# Shaping a minibinder for an ABM domain

How does a small protein grip a surface where oily side chains lie among glycines, alanines and scattered charges? That is the problem posed by this site on an ABM domain-containing protein from Actinomycetota.

Target sequence: MSKITLIAKLTAAEGKNDELETVLQGVCDASVEEDGLEIYSAHRANDQDGVYYFFEMYQDGEALAIHGKGDGMKAAMGKFGGLLAGAPEITLMTPLAAKGLDI

Starting binder: DDDANVSPQFSLEMLRKYVHNKLIFLSVNFVADLKSGLSLYSIIFELGGQPRSALVEAKSARQAERKLRRFIERQR

Co-folded model of the target and the binder:
């Protein structure tokens, strides 16, 4: 079975960049509890103030299904409230080819 | 528990703000089969004019939609 990748675009509410960046670090730190979550990385968009992208890779659908359900991740993800301008934009993808990822 | 099968891809606080608004399904996409015998679906929907997403474990896309609707109604 193929691994699963996704990109999530997050936009900070006005004035919330620093707070959002702190929460992004917190969810990345907490993500170590999820063994099947192989890549979980947050990035600032260089040309768009307040815009952030996650790149994520899961070993299978089971890993994706349980994402965010552990106690640490629930607590960390619970801190997003009020920091986002809107719902994240999520694109699910299937890995095609890579250098540096174990697809 | 059907609620355990629905994972909003953001905080419940953001979802609950709009739960009294009209729910519109935009897309339901199969993602993967699971060891439980269910499948994982990605649902894009509007609630209060805001696009949102959730992952839902279900036997079919139709069941995934029903599970998400019930989940949202319980947040009201």
């Amino acid at each position: 079975m193929s691994k699963i990748t996704l990109i999530a675009k997050l936009t900070a509410a006005e004035g919330k960049n620093d707070e959002l960046e702190t929460v992004l670090q917190g969810v990345c730190d907490a993500s170590v509890e999820e063994d099947g979550l192989e890549i979980y990385s947050a990035h600032r968009a260089n040309d768009q103030d307040g815009v952030y992208y996650f790149f994520e890779m899961y070993q299978d659908g089971e890993a994706l299904a349980i994402h965010g359900k552990g106690d640490g991740m629930k607590a960390a993800m619970g801190k997003f409230g009020g920091l986002l301008a809107g719902a994240p934009e999520i694109t699910l993808m299937t890995p095609l080819a890579a250098k540096g990822l174990d697809i | 528990d059907d609620d355990a099968n629905v994972s909003p891809q953001f905080s419940l606080e953001m979802l609950r703000k709009y739960v009294h608004n009209k729910l519109i399904f935009l897309s339901v996409n199969f993602v993967a089969d699971l060891k439980s015998g269910l499948s994982l679906y990605s649902i894009i929907f509007e609630l209060g004019g805001q696009p949102r997403s959730a992952l839902v474990e279900a036997k079919s896309a139709r069941q995934a939609e029903r599970k998400l609707r019930r989940f949202i109604e319980r947040q009201r």

Every structure and outcome here is computed, not measured. Each step edits the parent sequence, meaning the best design so far, and only improvements carry forward. Edited residues always belong to the binder.

Do phenylalanine in place of Glu13 and asparagine in place of Leu40 help or hurt? They hurt predicted binding badly. Leu40 rests on target Leu64 and Ala65, while Glu13 only grazes target Gly81. The variant has no reliable pose, perhaps because a polar amide suits that oily patch poorly.

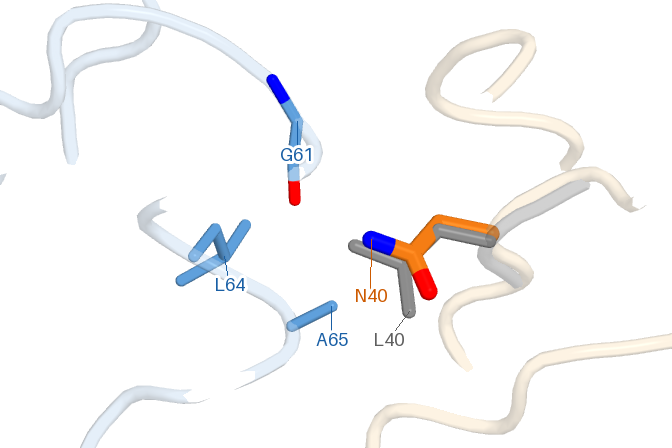
Asparagine (orange) in place of Leu40 (gray), overlaid on the parent pose, with target Leu64 and Ala65 (blue). Throughout, dashed lines are the polar contacts of just the one model drawn; the text goes by what most predictions agree on, which may be fewer bonds.

What is the net effect of methionine in place of Val31 and valine in place of Leu40? A large predicted loss, with no dependable pose. Shorter valine may not reach target Leu64 and Ala65, or methionine may crowd target Ile4, Leu64 and Leu92, which Val31 only brushes.

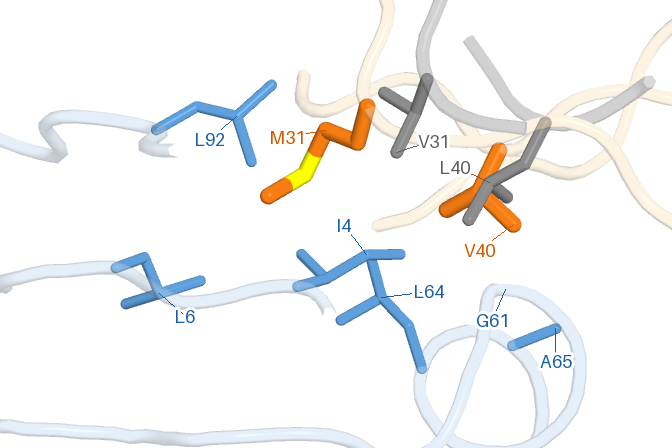
Methionine at 31 and valine at 40, with target Ile4, Leu64, Ala65 and Leu92.

With phenylalanine in place of Val31 and asparagine in place of Lys35, does the binder hold on as well? No, its predicted hold is far weaker and its placement uncertain. Loop residue Lys35 lies against target Glu62 and makes a backbone hydrogen bond with it. Losing that charge or adding bulk at 31 could be responsible.

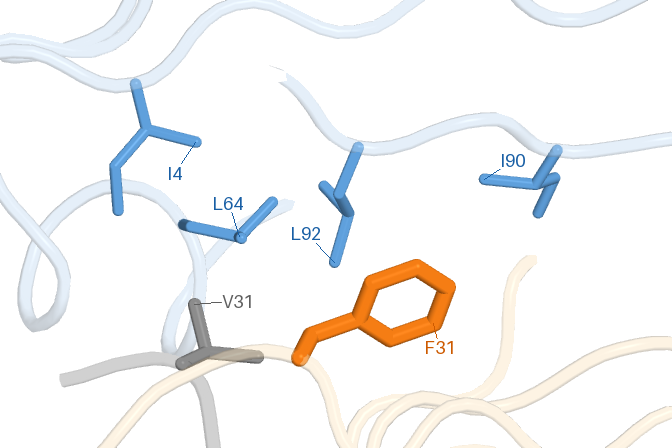
Phenylalanine in place of Val31, with target Ile4, Leu64 and Leu92.

Is tyrosine in place of Leu55 an upgrade or a downgrade? Neither; a sideways move in predicted binding. Both side chains reach target Leu64 from the fourth strand. The pose shifts, giving binder Ser7 a hydrogen bond to target His67's backbone but separating Gln9 and Leu34 from target Ile90 and Ala65.

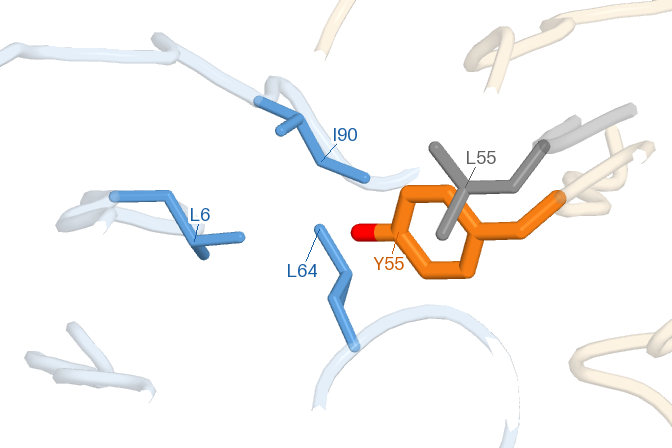
Tyrosine in place of Leu55, with target Leu6, Leu64 and Ile90.

What do tyrosine in place of Val19 and glutamate in place of Lys35 do to affinity? They sharply reduce predicted affinity, leaving no trustworthy pose. Val19 has no lasting target contact, so repulsion between the new glutamate and target Glu62 is plausible, though not isolated.

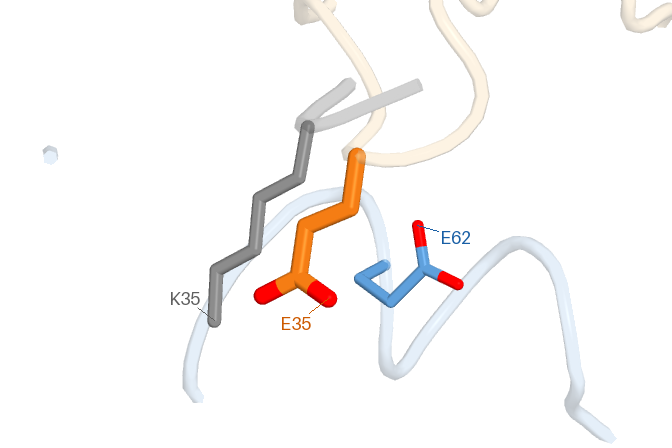
Glutamate in place of Lys35, with target Glu62.

Do asparagine in place of Lys35 and valine in place of Ser53 help or hurt? They hurt greatly in the prediction, which settles on no pose. Ser53 only skims target Ile90. Losing the positive charge beside target Glu62 may matter, but either edit could contribute.

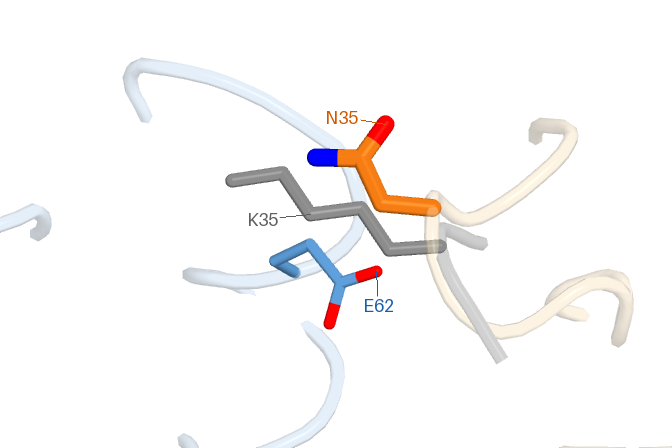
Asparagine in place of Lys35, overlaid on the parent pose, with target Glu62.

What is the net effect of asparagine in place of Phe10 and threonine in place of Ser11? A large predicted loss, without a reliable pose. In this loop, Phe10 nestles against target Leu10, Phe80 and Pro88, while Ser11 grazes target Met77. A small amide probably cannot replace that ring.

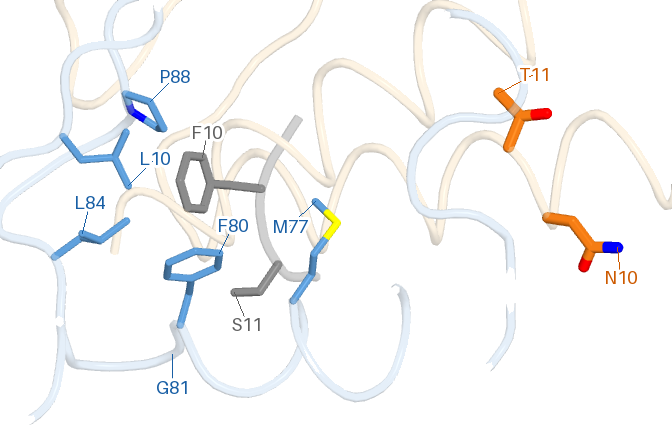
Asparagine at 10 and threonine at 11, overlaid on the parent pose, with target Met77, Phe80 and Pro88.

Does the binder hold on as well with aspartate in place of Phe10 and glutamate in place of Lys35? No, it is predicted to hold less well, with no clear pose. One acid would face the target's nonpolar Phe80 patch and the other its Glu62, both probably unfavorable.

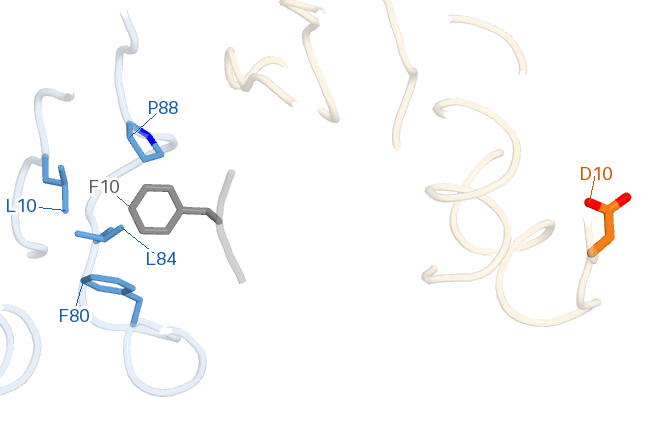
Aspartate in place of Phe10, overlaid on the parent pose, with target Leu10, Phe80 and Pro88.

Is arginine in place of Glu13, with phenylalanine in place of Leu34, an upgrade or a downgrade? A steep predicted downgrade, with placement unresolved. Leu34, on the second strand, fits against target Gly61, Glu62 and Ala65. A ring may be too bulky there, though the charge reversal could also contribute.

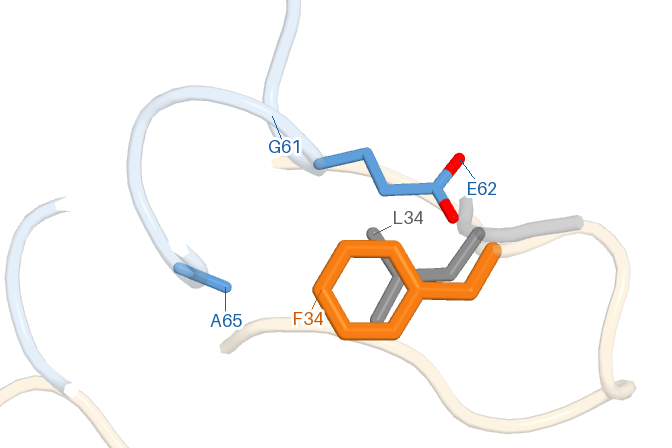
Phenylalanine in place of Leu34, with target Gly61, Glu62 and Ala65.

What do lysine in place of Ser7 and aspartate in place of Ser36 do to affinity? They greatly reduce predicted affinity, and no convincing pose emerges. The serines lightly touch target Lys69 and Glu62 respectively, so each replacement may meet a like charge.

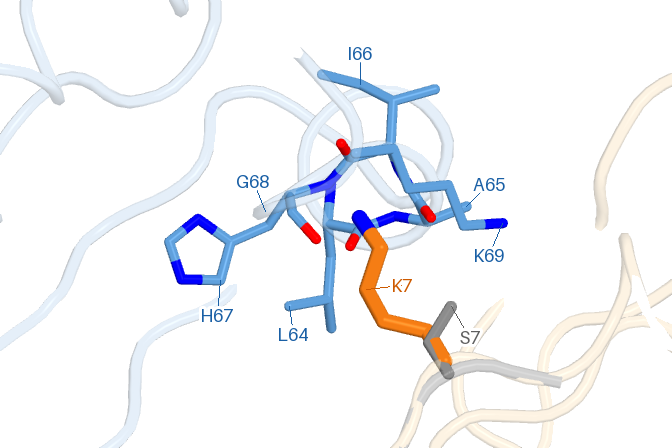
Lysine in place of Ser7, overlaid on the parent pose, with target Gly68 and Lys69.

Does alanine in place of Arg52 help or hurt? It helps predicted binding greatly and enters the parent sequence. Arginine, on the fourth strand, leans on target Ala87, which alanine hardly reaches. Reduced contact does not explain the gain; perhaps a charge beside that nonpolar residue is costly.

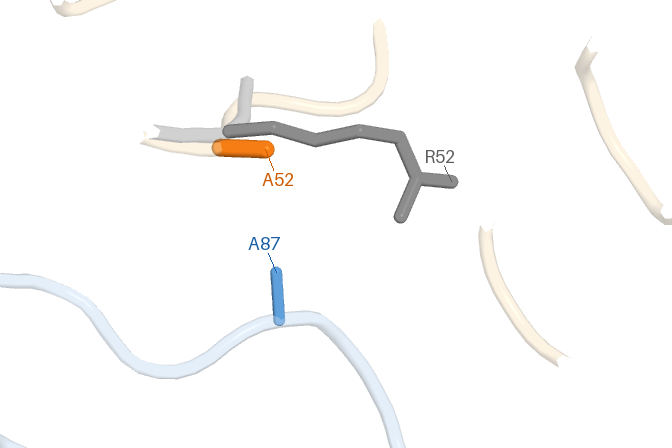
Alanine in place of Arg52, with target Ala87.

What is the net effect of arginine in place of Gln9 and asparagine in place of Lys35? A net loss in predicted binding. Arginine keeps the loop's contact with target Ile90 and adds a salt bridge to target Glu56, while asparagine retains lysine's contacts with target Glu62. These contacts leave the loss unexplained.

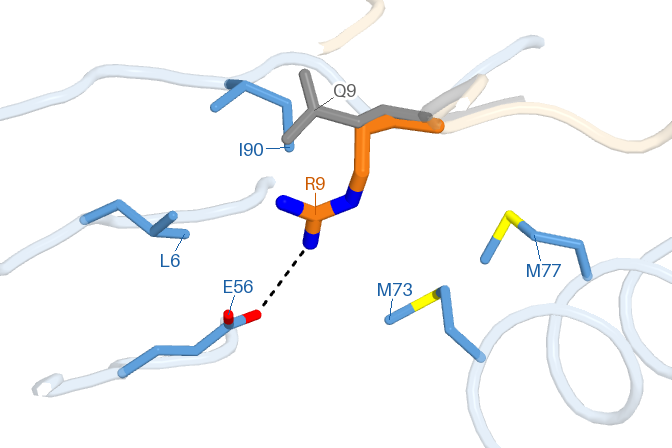
Arginine in place of Gln9, with target Glu56 and Ile90.

With histidine in place of Ala32 and asparagine in place of Leu34, does the binder hold on as well? No, the modelled hold is far weaker and the pose uncertain. Ala32 scarcely meets target Gly61, while Leu34 covers target Glu62 and Ala65. Histidine may crowd this helix, or asparagine may cover it poorly.

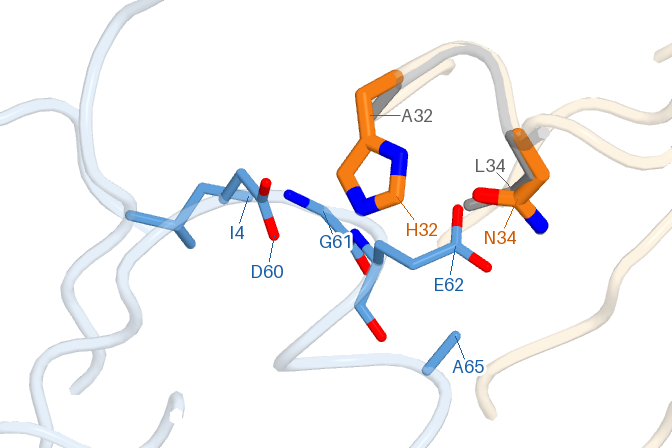
Histidine at 32 and asparagine at 34, overlaid on the parent pose, with target Gly61, Glu62 and Ala65.

Is phenylalanine in place of Gln9, with lysine in place of Ile44, an upgrade or a downgrade? A predicted upgrade, and both edits carry forward. The ring keeps contact with target Ile90 and also reaches target Met73, both suitably oily partners. Lysine hydrogen-bonds to the backbone of Ile90, a residue Ile44 only brushes. Either edit could supply the gain.

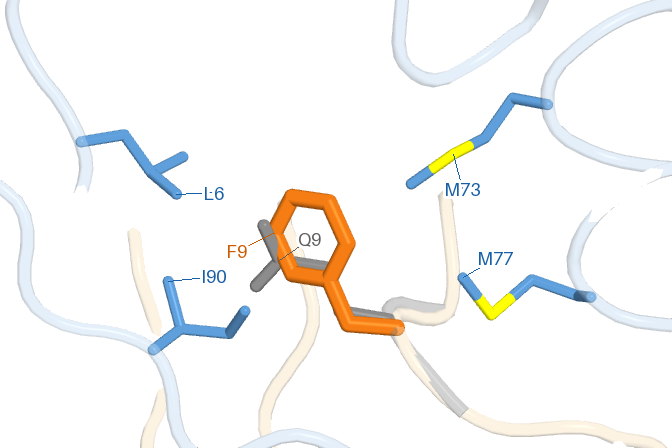
Phenylalanine in place of Gln9, with target Met73 and Ile90.

A basic question: what does lysine in place of Leu34 do to affinity? It sharply reduces predicted affinity, despite keeping contact with target Glu62 and Ala65 and forming a salt bridge to Glu62. Changes elsewhere may explain this: binder Phe9 loses target Met73, and Ser7 trades target Gly68 for Lys69, although Met14 gains target Gly86 and Ala87.

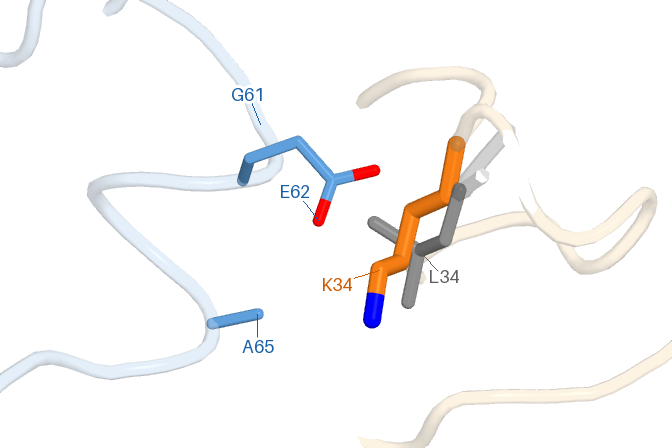
Lysine in place of Leu34, with target Glu62 and Ala65.

Do lysine in place of Leu40 and proline in place of Leu55 help or hurt? They hurt predicted binding severely, leaving no credible pose. Both leucines press on target Leu64. Lysine may bury a charge there, and proline may distort its own strand.

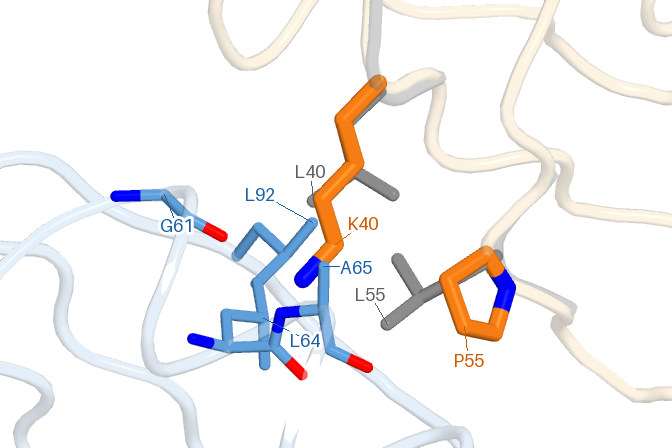
Lysine at 40 and proline at 55, overlaid on the parent pose, with target Leu64 and Ala65.

What is the net effect of tyrosine in place of Phe9 and proline in place of Glu13? Essentially none is predicted, so the parent sequence stands. Tyrosine keeps the ring contacts with target Met73 and Ile90. Proline gives up glutamate's contact with target Gly81 and hydrogen bond to the Gly82 backbone, suggesting these are dispensable.

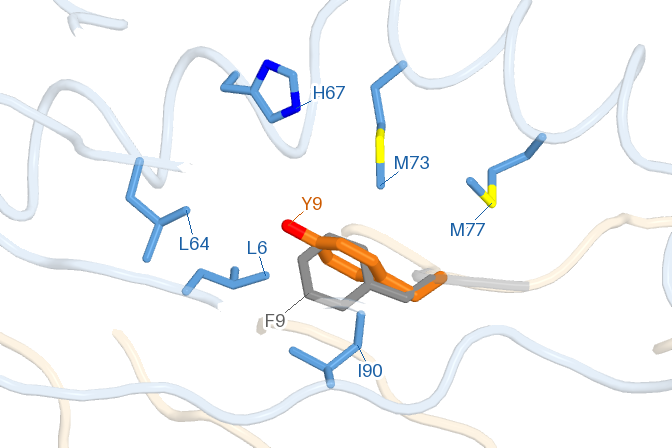
Tyrosine in place of Phe9, with target Met73 and Ile90.

Does the binder hold on as well with tryptophan in place of Phe10 and phenylalanine in place of Ala52? Yes, and even better in the prediction, so both edits stay. Phe10 by now only grazes target Met77 and Ala87, as does tryptophan. Phe52 settles against target Ala87, binder Met14 gains target Gly86 and Ala87, and Glu13 leaves target Gly81. Covering Ala87 without a charge may help, but neither edit is tested alone.

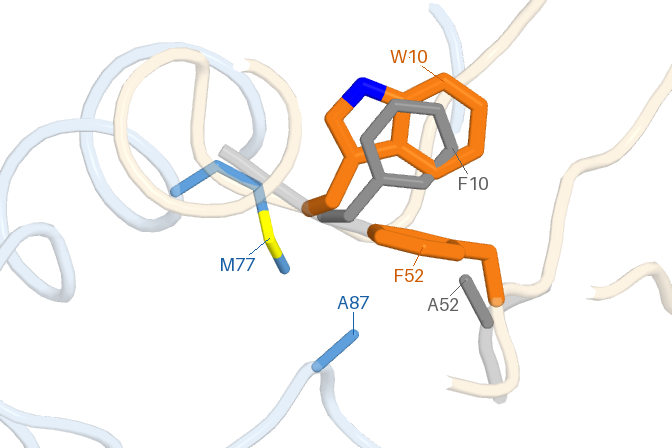
Tryptophan at 10 and phenylalanine at 52, with target Met77 and Ala87.

The best design carries Phe9, Trp10, Lys44 and Phe52, has a confidently modelled interface, and is predicted to bind far better than the start.

Its sequence: DDDANVSPFWSLEMLRKYVHNKLIFLSVNFVADLKSGLSLYSIKFELGGQPFSALVEAKSARQAERKLRRFIERQR

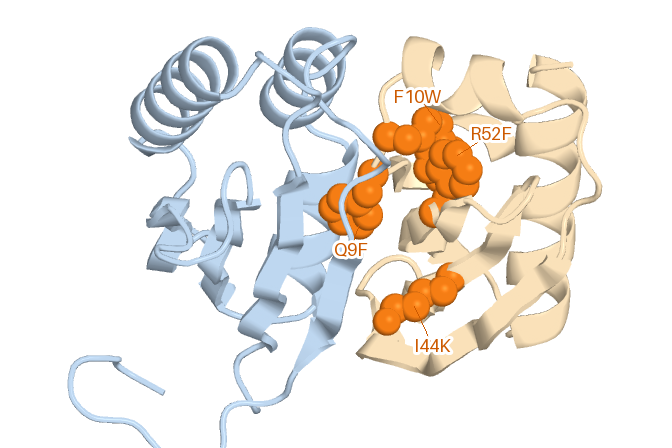
The final complex, with the target pale blue, the binder pale orange and side chains differing from the start as orange spheres.

What, then, does this target want? The predictions favor leucines at binder positions 34, 40 and 55 against the target helix bearing Glu62, Leu64 and Ala65, with tyrosine tolerated at 55. They also favor an aromatic ring at 9 against target Met73 and Ile90, a ring at 10, and a nonpolar residue at 52 by target Ala87, with Met14 covering target Leu84 and its neighbors.

Polar contacts complete the favored interface: binder Ser7 and Lys44 bond to the target backbone at Gly68 and Ile90, Lys35 meets target Glu62, and Glu57 pairs with target Lys69. The predictions most clearly disfavor lysine at 34 and arginine at 52. Paired edits also caution against polar residues at 10 or 40, extra bulk at 31, replacing Lys35, and placing like charges beside target Glu62 or Lys69.